Researcher: The target chain ends in a phenylalanine, an exposed-looking aromatic residue at the tip of a loop. What can a nanobody make of a site that includes it? The target is a DNA-binding helix-turn-helix protein from Lentilactobacillus, possibly just one domain of it.

The target sequence is: MEKISLNEVLAENILIRSQRLGLNLTGLIKKSGLSRNSLSYIRNGHARKIAFLTLEKIAQALECEPYELLKPVDF

The starting nanobody, numbered sequentially rather than by an antibody scheme, is: QVQLQESGGGLVQAGGSLRLSCAASGSISSIYALGWYRQAPGKEREFVAAIYILSLRKYADSVKGRFTISRDNAKNTVYLQMNSLKPEDTAVYYCAVRLPDTPKRAYWGQGTQVTVSS

Modeller: Every structure and outcome here comes from computation, with no affinity ever measured. Each design is made from the incumbent, the best so far, and compared with it. The starting nanobody has no reliable placement on the target.

Researcher: What about Tyr52Ala, in the binder's CDR2? Without a pose, the tyrosine has no known partners.

Modeller: Predicted affinity is lower, and the starting design stays. The complex remains uncertain, so there are no contacts to explain the loss.

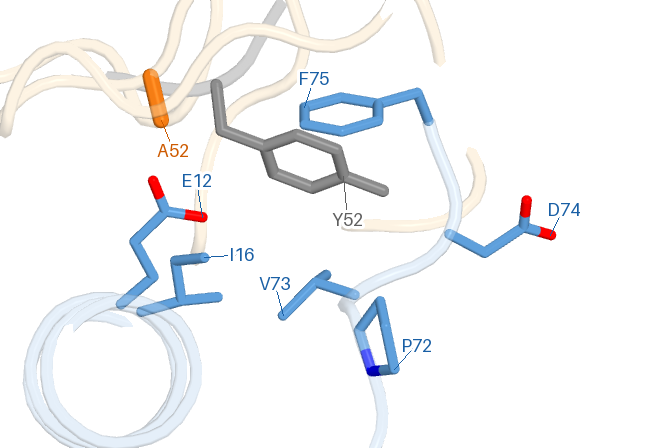
Tyr52Ala near target Glu12, Ile16 and Val73, with the old side chain gray, the new one orange and target residues blue. Dashes in these pictures mark polar contacts in a single prediction; a bond that most other predictions lack is treated as absent in the text.

Researcher: And Lys58Ile, also in CDR2, where the lysine's contacts are equally unknown?

Modeller: This is a better predicted binder and becomes the incumbent. The nanobody now takes a well-defined position, with its Ile58 against the target's Ile4 and Pro72. Those nonpolar loop residues probably suit a branched hydrocarbon better than a flexible, charged lysine.

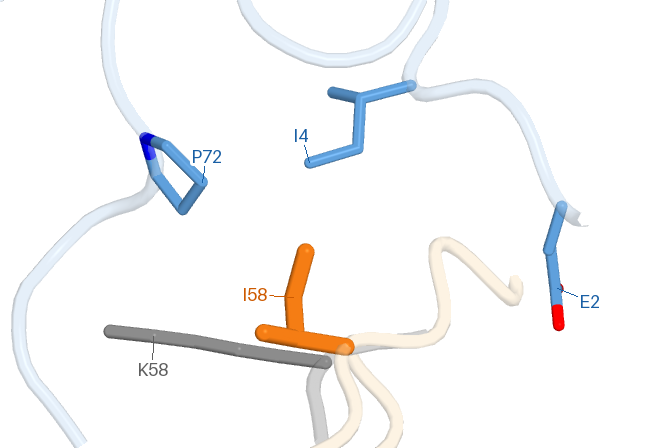
Lys58Ile with target Glu2, Ile4 and Pro72.

Researcher: Suppose Tyr52His comes with Ile58Arg. Tyr52 lies against the target's Glu12 and Val73 and hydrogen-bonds to the Val73 backbone, while Ile58 covers Ile4 and Pro72.

Modeller: Predicted affinity is far lower, and the pose becomes unreliable. Histidine may be too short for the tyrosine's hydrogen bond, and arginine returns a charge to a nonpolar patch. Either could be responsible.

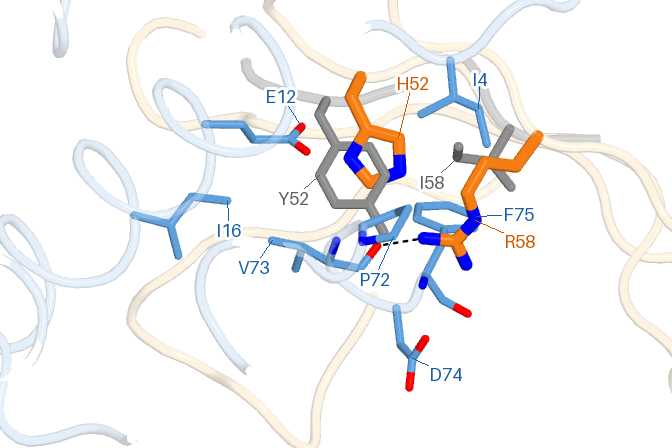
Tyr52His and Ile58Arg with target Ile4, Glu12, Pro72 and Val73.

Researcher: What of Ile58Glu with Tyr59Phe? The isoleucine has that same patch, and neighbouring Tyr59 only grazes the target's Glu2.

Modeller: The pair is predicted to impair binding severely, leaving no dependable complex. Tyr59Phe may contribute, but lysine, arginine and glutamate at binder position 58 all coincide with an uncertain pose, suggesting that neither charge suits it.

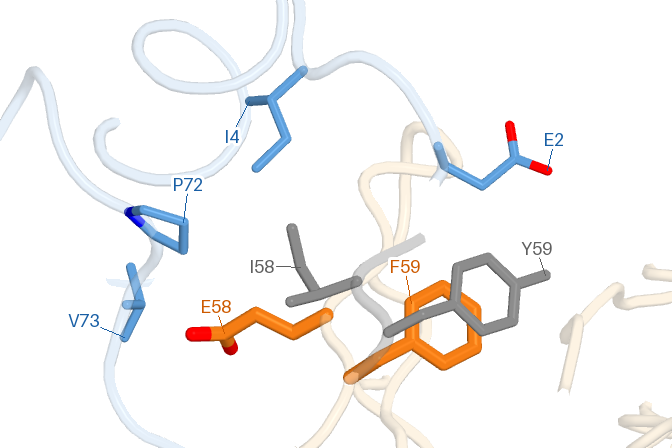
Ile58Glu and Tyr59Phe with target Glu2, Ile4 and Pro72.

Researcher: In CDR1, Tyr32 touches the target's Ile16 and Val73 and hydrogen-bonds to Arg20 and the Asp74 backbone. How does Tyr32Lys fare?

Modeller: It is a poorer predicted binder, with no settled placement. Lysine probably cannot replace a ring that covers nonpolar surface while holding a hydroxyl out to polar partners.

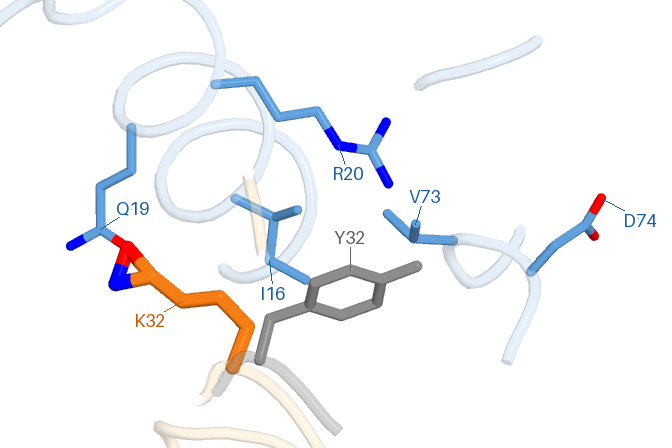
Tyr32Lys with target Ile16, Arg20, Val73 and Asp74.

Researcher: Take Ser30Leu with Leu56Val. Ser30, in CDR1, brushes the target's Gln19. Leu56, in CDR2, rests on Val9, Glu12 and Pro72, and its backbone hydrogen-bonds to Glu12.

Modeller: Predicted affinity is lower. Leu30 is as peripheral as the serine. Val56 meets the target's Glu8, Val9 and Glu12 but loses Pro72 and the hydrogen bond. That points to the shorter valine, though the changes are not separated.

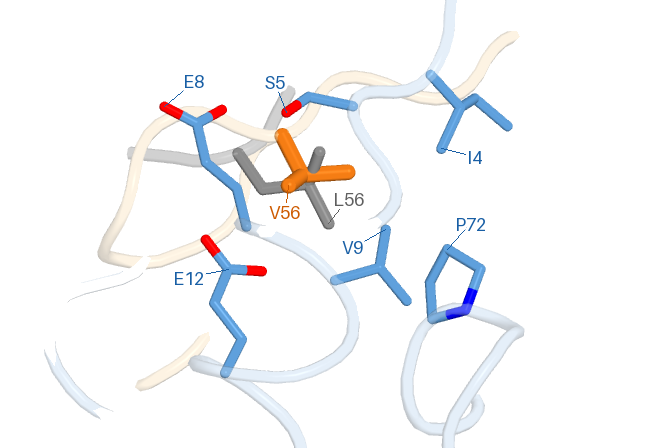
Leu56Val with target Glu8, Val9, Glu12 and Pro72.

Researcher: Gly35, in CDR1, makes only a glancing contact with the target's terminal Phe75. What does Gly35Leu do?

Modeller: It is predicted to impair binding, and the placement turns uncertain. Having no side chain, glycine may leave room that the target's ring needs.

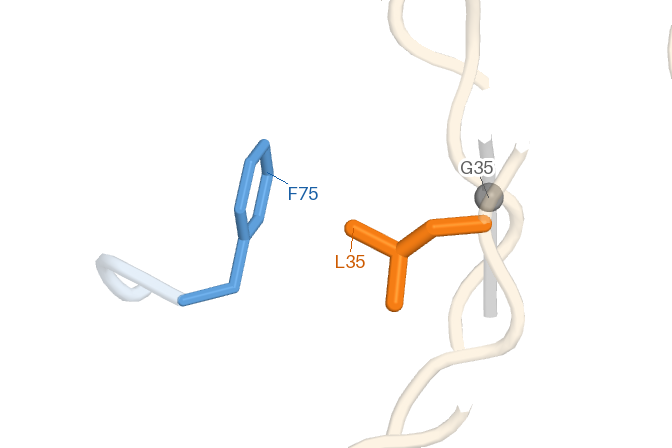
Gly35Leu with target Phe75.

Researcher: How about Ile53Ala with Pro103Leu? In CDR2, Ile53 touches the target's Leu15 and hydrogen-bonds to Glu12 through its backbone. In CDR3, Pro103 leans on Arg20.

Modeller: Together they are predicted to improve binding, and both enter the incumbent. Ala53 gives up the target's Leu15 but keeps the hydrogen bond, which needs no side chain. Leu103 still meets Arg20, and the binder's Tyr52 gains contact with target Ile16. CDR2 may sit more snugly against the helix, but neither change can take the credit alone.

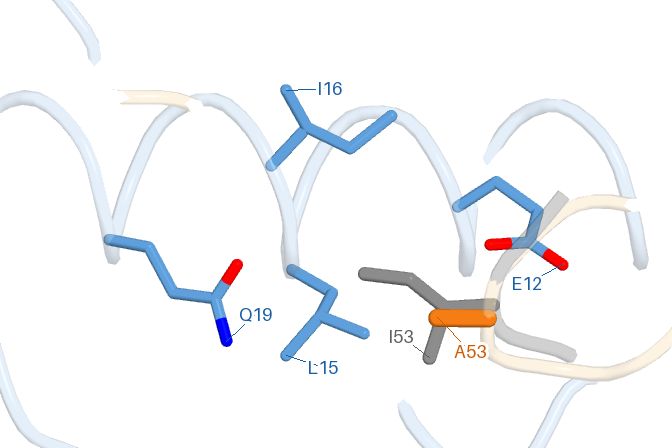
Ile53Ala with target Glu12, Leu15 and Ile16.

Researcher: Asp101, in CDR3, has no consistent contact with the target. What happens with Asp101Pro?

Modeller: Predicted affinity is lower. Proline finds no steady partner either, so the contacts offer no explanation. Its rigid backbone might disturb the loop.

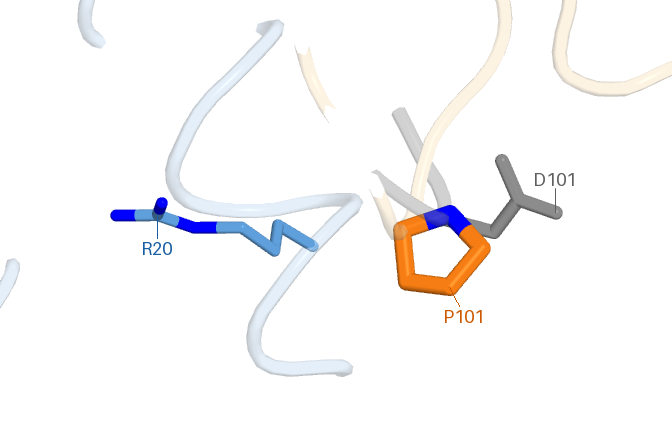
Asp101Pro with target Arg20.

Researcher: And Leu56Tyr? The leucine still spans the target's Val9, Glu12 and Pro72, with its backbone bonded to Glu12.

Modeller: That is a much poorer predicted binder, with no trustworthy pose. Given the valine design, I infer a close fit here, which a long, flat ring cannot reproduce.

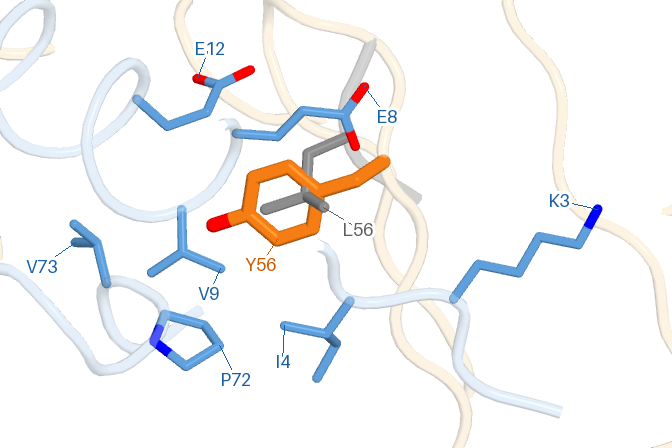
Leu56Tyr with target Val9, Glu12 and Pro72.

Researcher: Consider Tyr32Val with Arg98Ile. Tyr32 covers the target's Ile16 and Val73 and bonds to the Asp74 backbone. Arg98, in CDR3, lies against Phe75 and hydrogen-bonds to its backbone.

Modeller: Predicted affinity is lower. Val32 retains only the target's Ile16. Ile98 touches Phe75 without the hydrogen bond, but the binder's Arg105 moves in to touch and bond to that residue. Since that bond is replaced, losing the tyrosine seems the likelier cost, although it is not isolated.

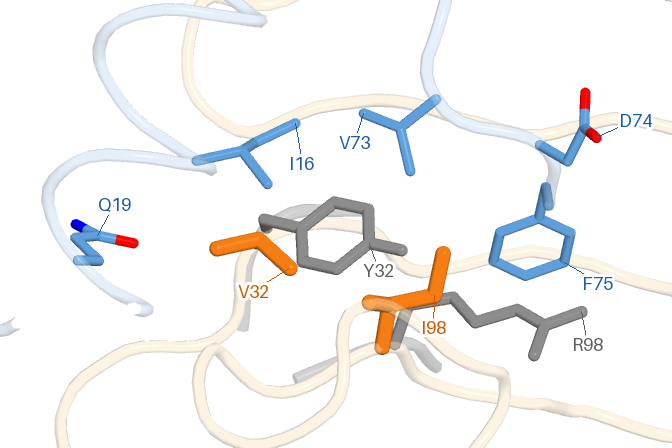
Tyr32Val and Arg98Ile with target Ile16, Val73, Asp74 and Phe75.

Researcher: Ala50, in CDR2, also touches the target's Phe75. What comes of Ala50Ile?

Modeller: Predicted affinity is far lower. Ile50 still meets the ring, but the binder's framework loses its hold: Phe47 no longer touches Phe75, and Tyr37 loses its hydrogen bond to that residue's backbone. Tyr32's bond to target Asp74 goes too. New contacts, including one from binder Arg98 to the Asp74 backbone, do not compensate. The extra bulk probably displaces the target's tail.

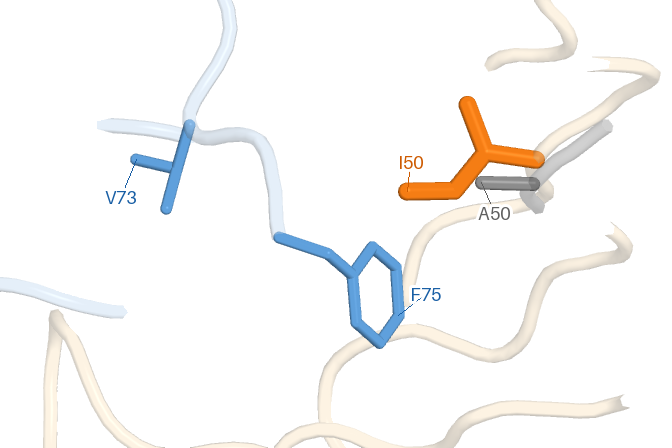
Ala50Ile with target Val73 and Phe75.

Researcher: What about Ala50Arg with Leu56Phe? These replace the alanine beside the target's Phe75 and the leucine on Val9, Glu12 and Pro72.

Modeller: The pair is predicted to impair binding greatly. Arg50 touches the target's Phe75 and forms a salt bridge with Asp74, yet binder Phe47 leaves Phe75, Tyr32 loses its Asp74 bond and Tyr52 loses Ile16. Phe56 meets target Glu8 and Glu12, dropping Val9, Pro72 and the backbone bond. Both changes may crowd the interface, and the salt bridge does not rescue it.

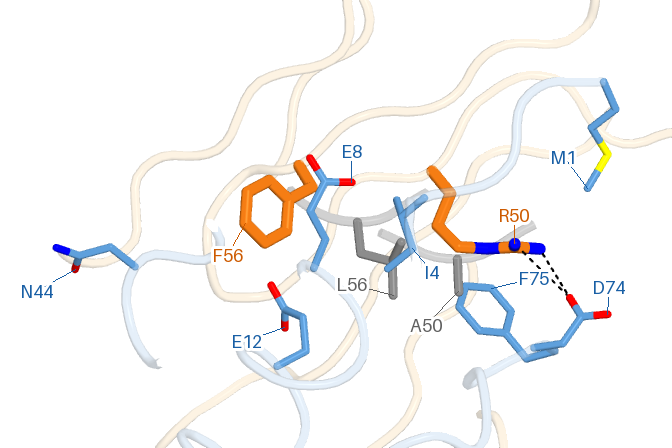
Ala50Arg and Leu56Phe with target Glu8, Glu12, Asp74 and Phe75.

Researcher: Suppose Gly35Ser, at the edge of the target's Phe75, accompanies Leu56Gln, where leucine rests on Val9, Glu12 and Pro72?

Modeller: This is a far poorer predicted binder, and its placement is unresolved. Glutamine puts a polar amide on a largely nonpolar spot, and even serine may intrude on the ring's space. Their shares cannot be told apart.

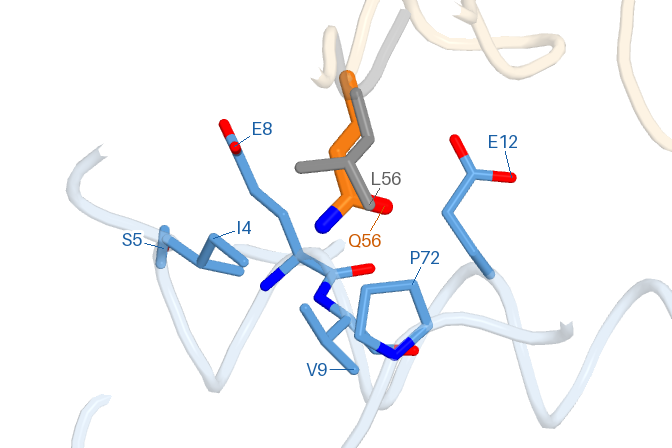
Leu56Gln, laid onto the earlier design's pose, with target Val9, Glu12 and Pro72.

Researcher: And Ser30His with Ala50Ile? The serine skims the target's Gln19, and the alanine adjoins Phe75.

Modeller: Predicted affinity is again far lower. His30 only skims Gln19, while the binder's Tyr32, Tyr37 and Phe47 lose the same contacts as with Ala50Ile alone. The isoleucine appears sufficient to explain it.

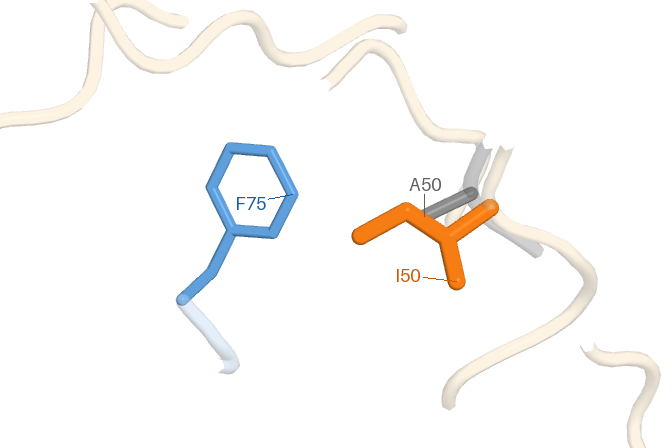
Ala50Ile with target Phe75.

Researcher: Ala106, in CDR3, has no lasting target contact. How does Ala106His compare?

Modeller: Predicted affinity is essentially unchanged, so the incumbent stays. His106 does reach the target's Phe75, but an added contact need not bring a net gain.

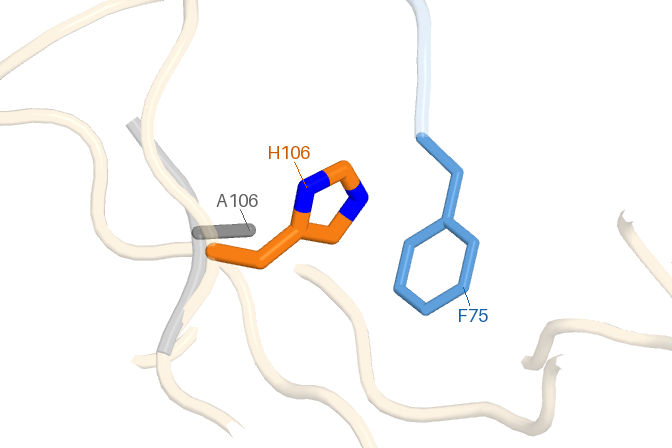
Ala106His with target Phe75.

Researcher: What does Arg98Ala do, given that the arginine both touches the target's Phe75 and bonds to its backbone?

Modeller: It is predicted to improve binding and joins the incumbent. Ala98 still touches the ring, the binder's Arg105 takes over the hydrogen bond and lies against Phe75, and Leu103 gains target Val73. A small side chain probably lets CDR3 close around the tail. Arg105 also moves in with Ile98, but that design lacks Tyr32.

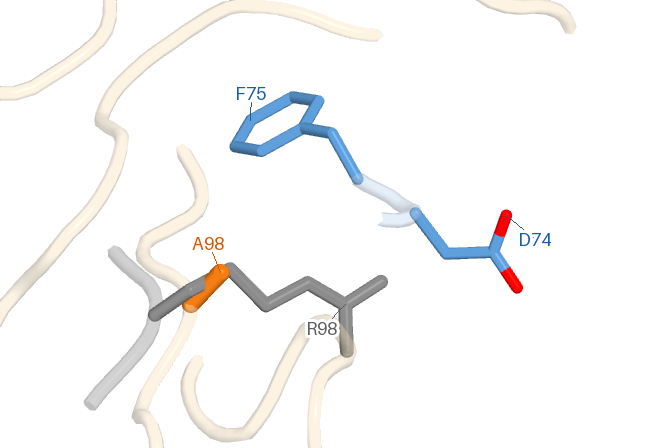
Arg98Ala with target Asp74 and Phe75.

Researcher: In this incumbent, the binder's Asp101 just grazes the target's Arg20. What does Asp101Pro do here?

Modeller: It makes a poorer predicted binder. Proline has the same faint contact, so the cause is unclear. Loop shape may matter, or a loose attraction between aspartate and arginine.

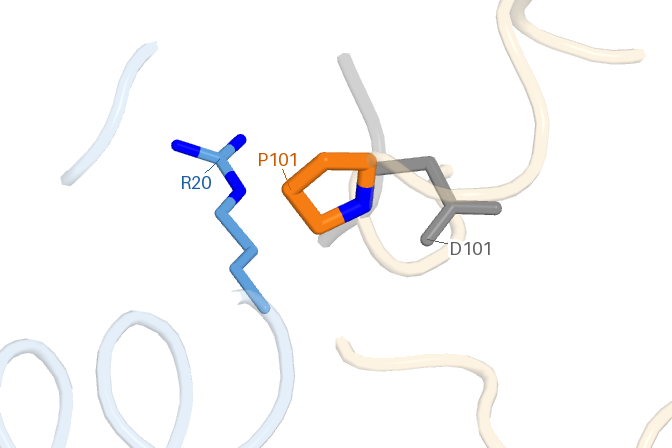
Asp101Pro with target Arg20.

Researcher: How about Ala98Ile with Pro100Ala? Ala98 touches the target's Phe75, and Pro100, also in CDR3, rests on Gln19 and Arg20.

Modeller: Predicted affinity is lower. Ile98 reaches the target's Val73 as well as Phe75, but Ala100 only brushes Ile16 and Arg20. Binder Tyr32 trades its Asp74 bond for one to Glu12, and Tyr52 loses Ile16 as Leu103 gains it. Added bulk or the missing proline could each shift the fit.

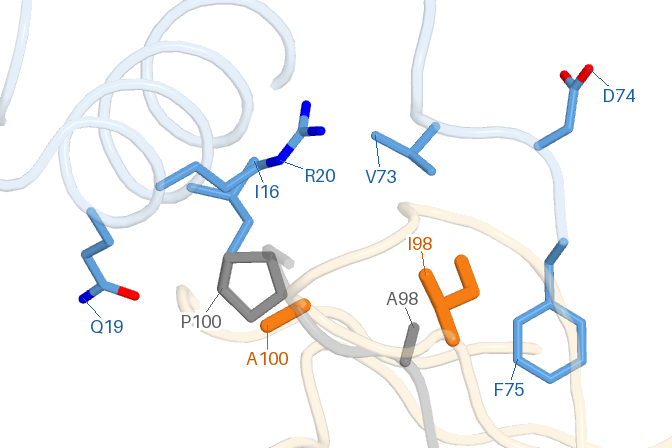
Ala98Ile and Pro100Ala with target Ile16, Arg20, Val73 and Phe75.

Researcher: Which design is best overall?

Modeller: The one carrying Ile53Ala, Lys58Ile, Arg98Ala and Pro103Leu. It is a far better predicted binder than the start, with a confidently modelled interface.

Its sequence is: QVQLQESGGGLVQAGGSLRLSCAASGSISSIYALGWYRQAPGKEREFVAAIYALSLRIYADSVKGRFTISRDNAKNTVYLQMNSLKPEDTAVYYCAVALPDTLKRAYWGQGTQVTVSS

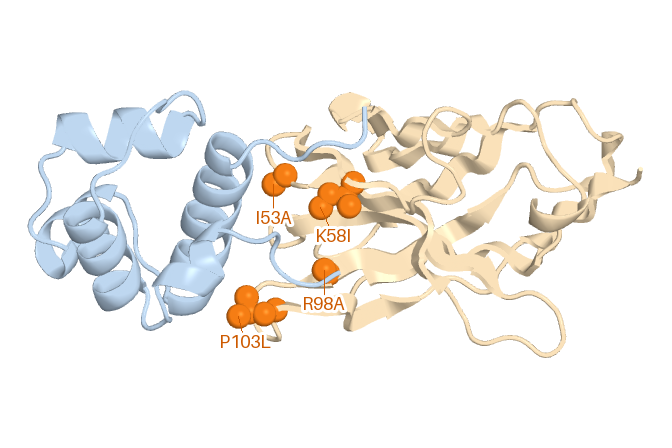
The final complex, with the target pale blue, the binder pale orange and side chains differing from the start as orange spheres.

Researcher: So what does this target want from a binder?

Modeller: The predictions favor a roomy pocket for its terminal Phe75. On the binder, that means small residues at Gly35, Ala50 and Ala98, aromatic framework walls from Tyr37 and Phe47, and hydrogen bonds to the Phe75 backbone from Tyr37 and Arg105.

They also favor tyrosines at binder positions 32 and 52, which touch the target's Ile16 and bond to the backbone of Asp74 and Val73 respectively. The CDR2 backbone from Ala53 to Leu56 bonds to target Glu12. Leucine is preferred at binder position 56, against target Val9, and isoleucine at 58, against Ile4 and Pro72. In CDR3, Pro100 and Leu103 rest on the target's Arg20.

The predictions disfavor bulk inside the Phe75 pocket, even with a salt bridge, along with charge at binder position 58, shorter, aromatic or polar replacements for Leu56, and proline at 101.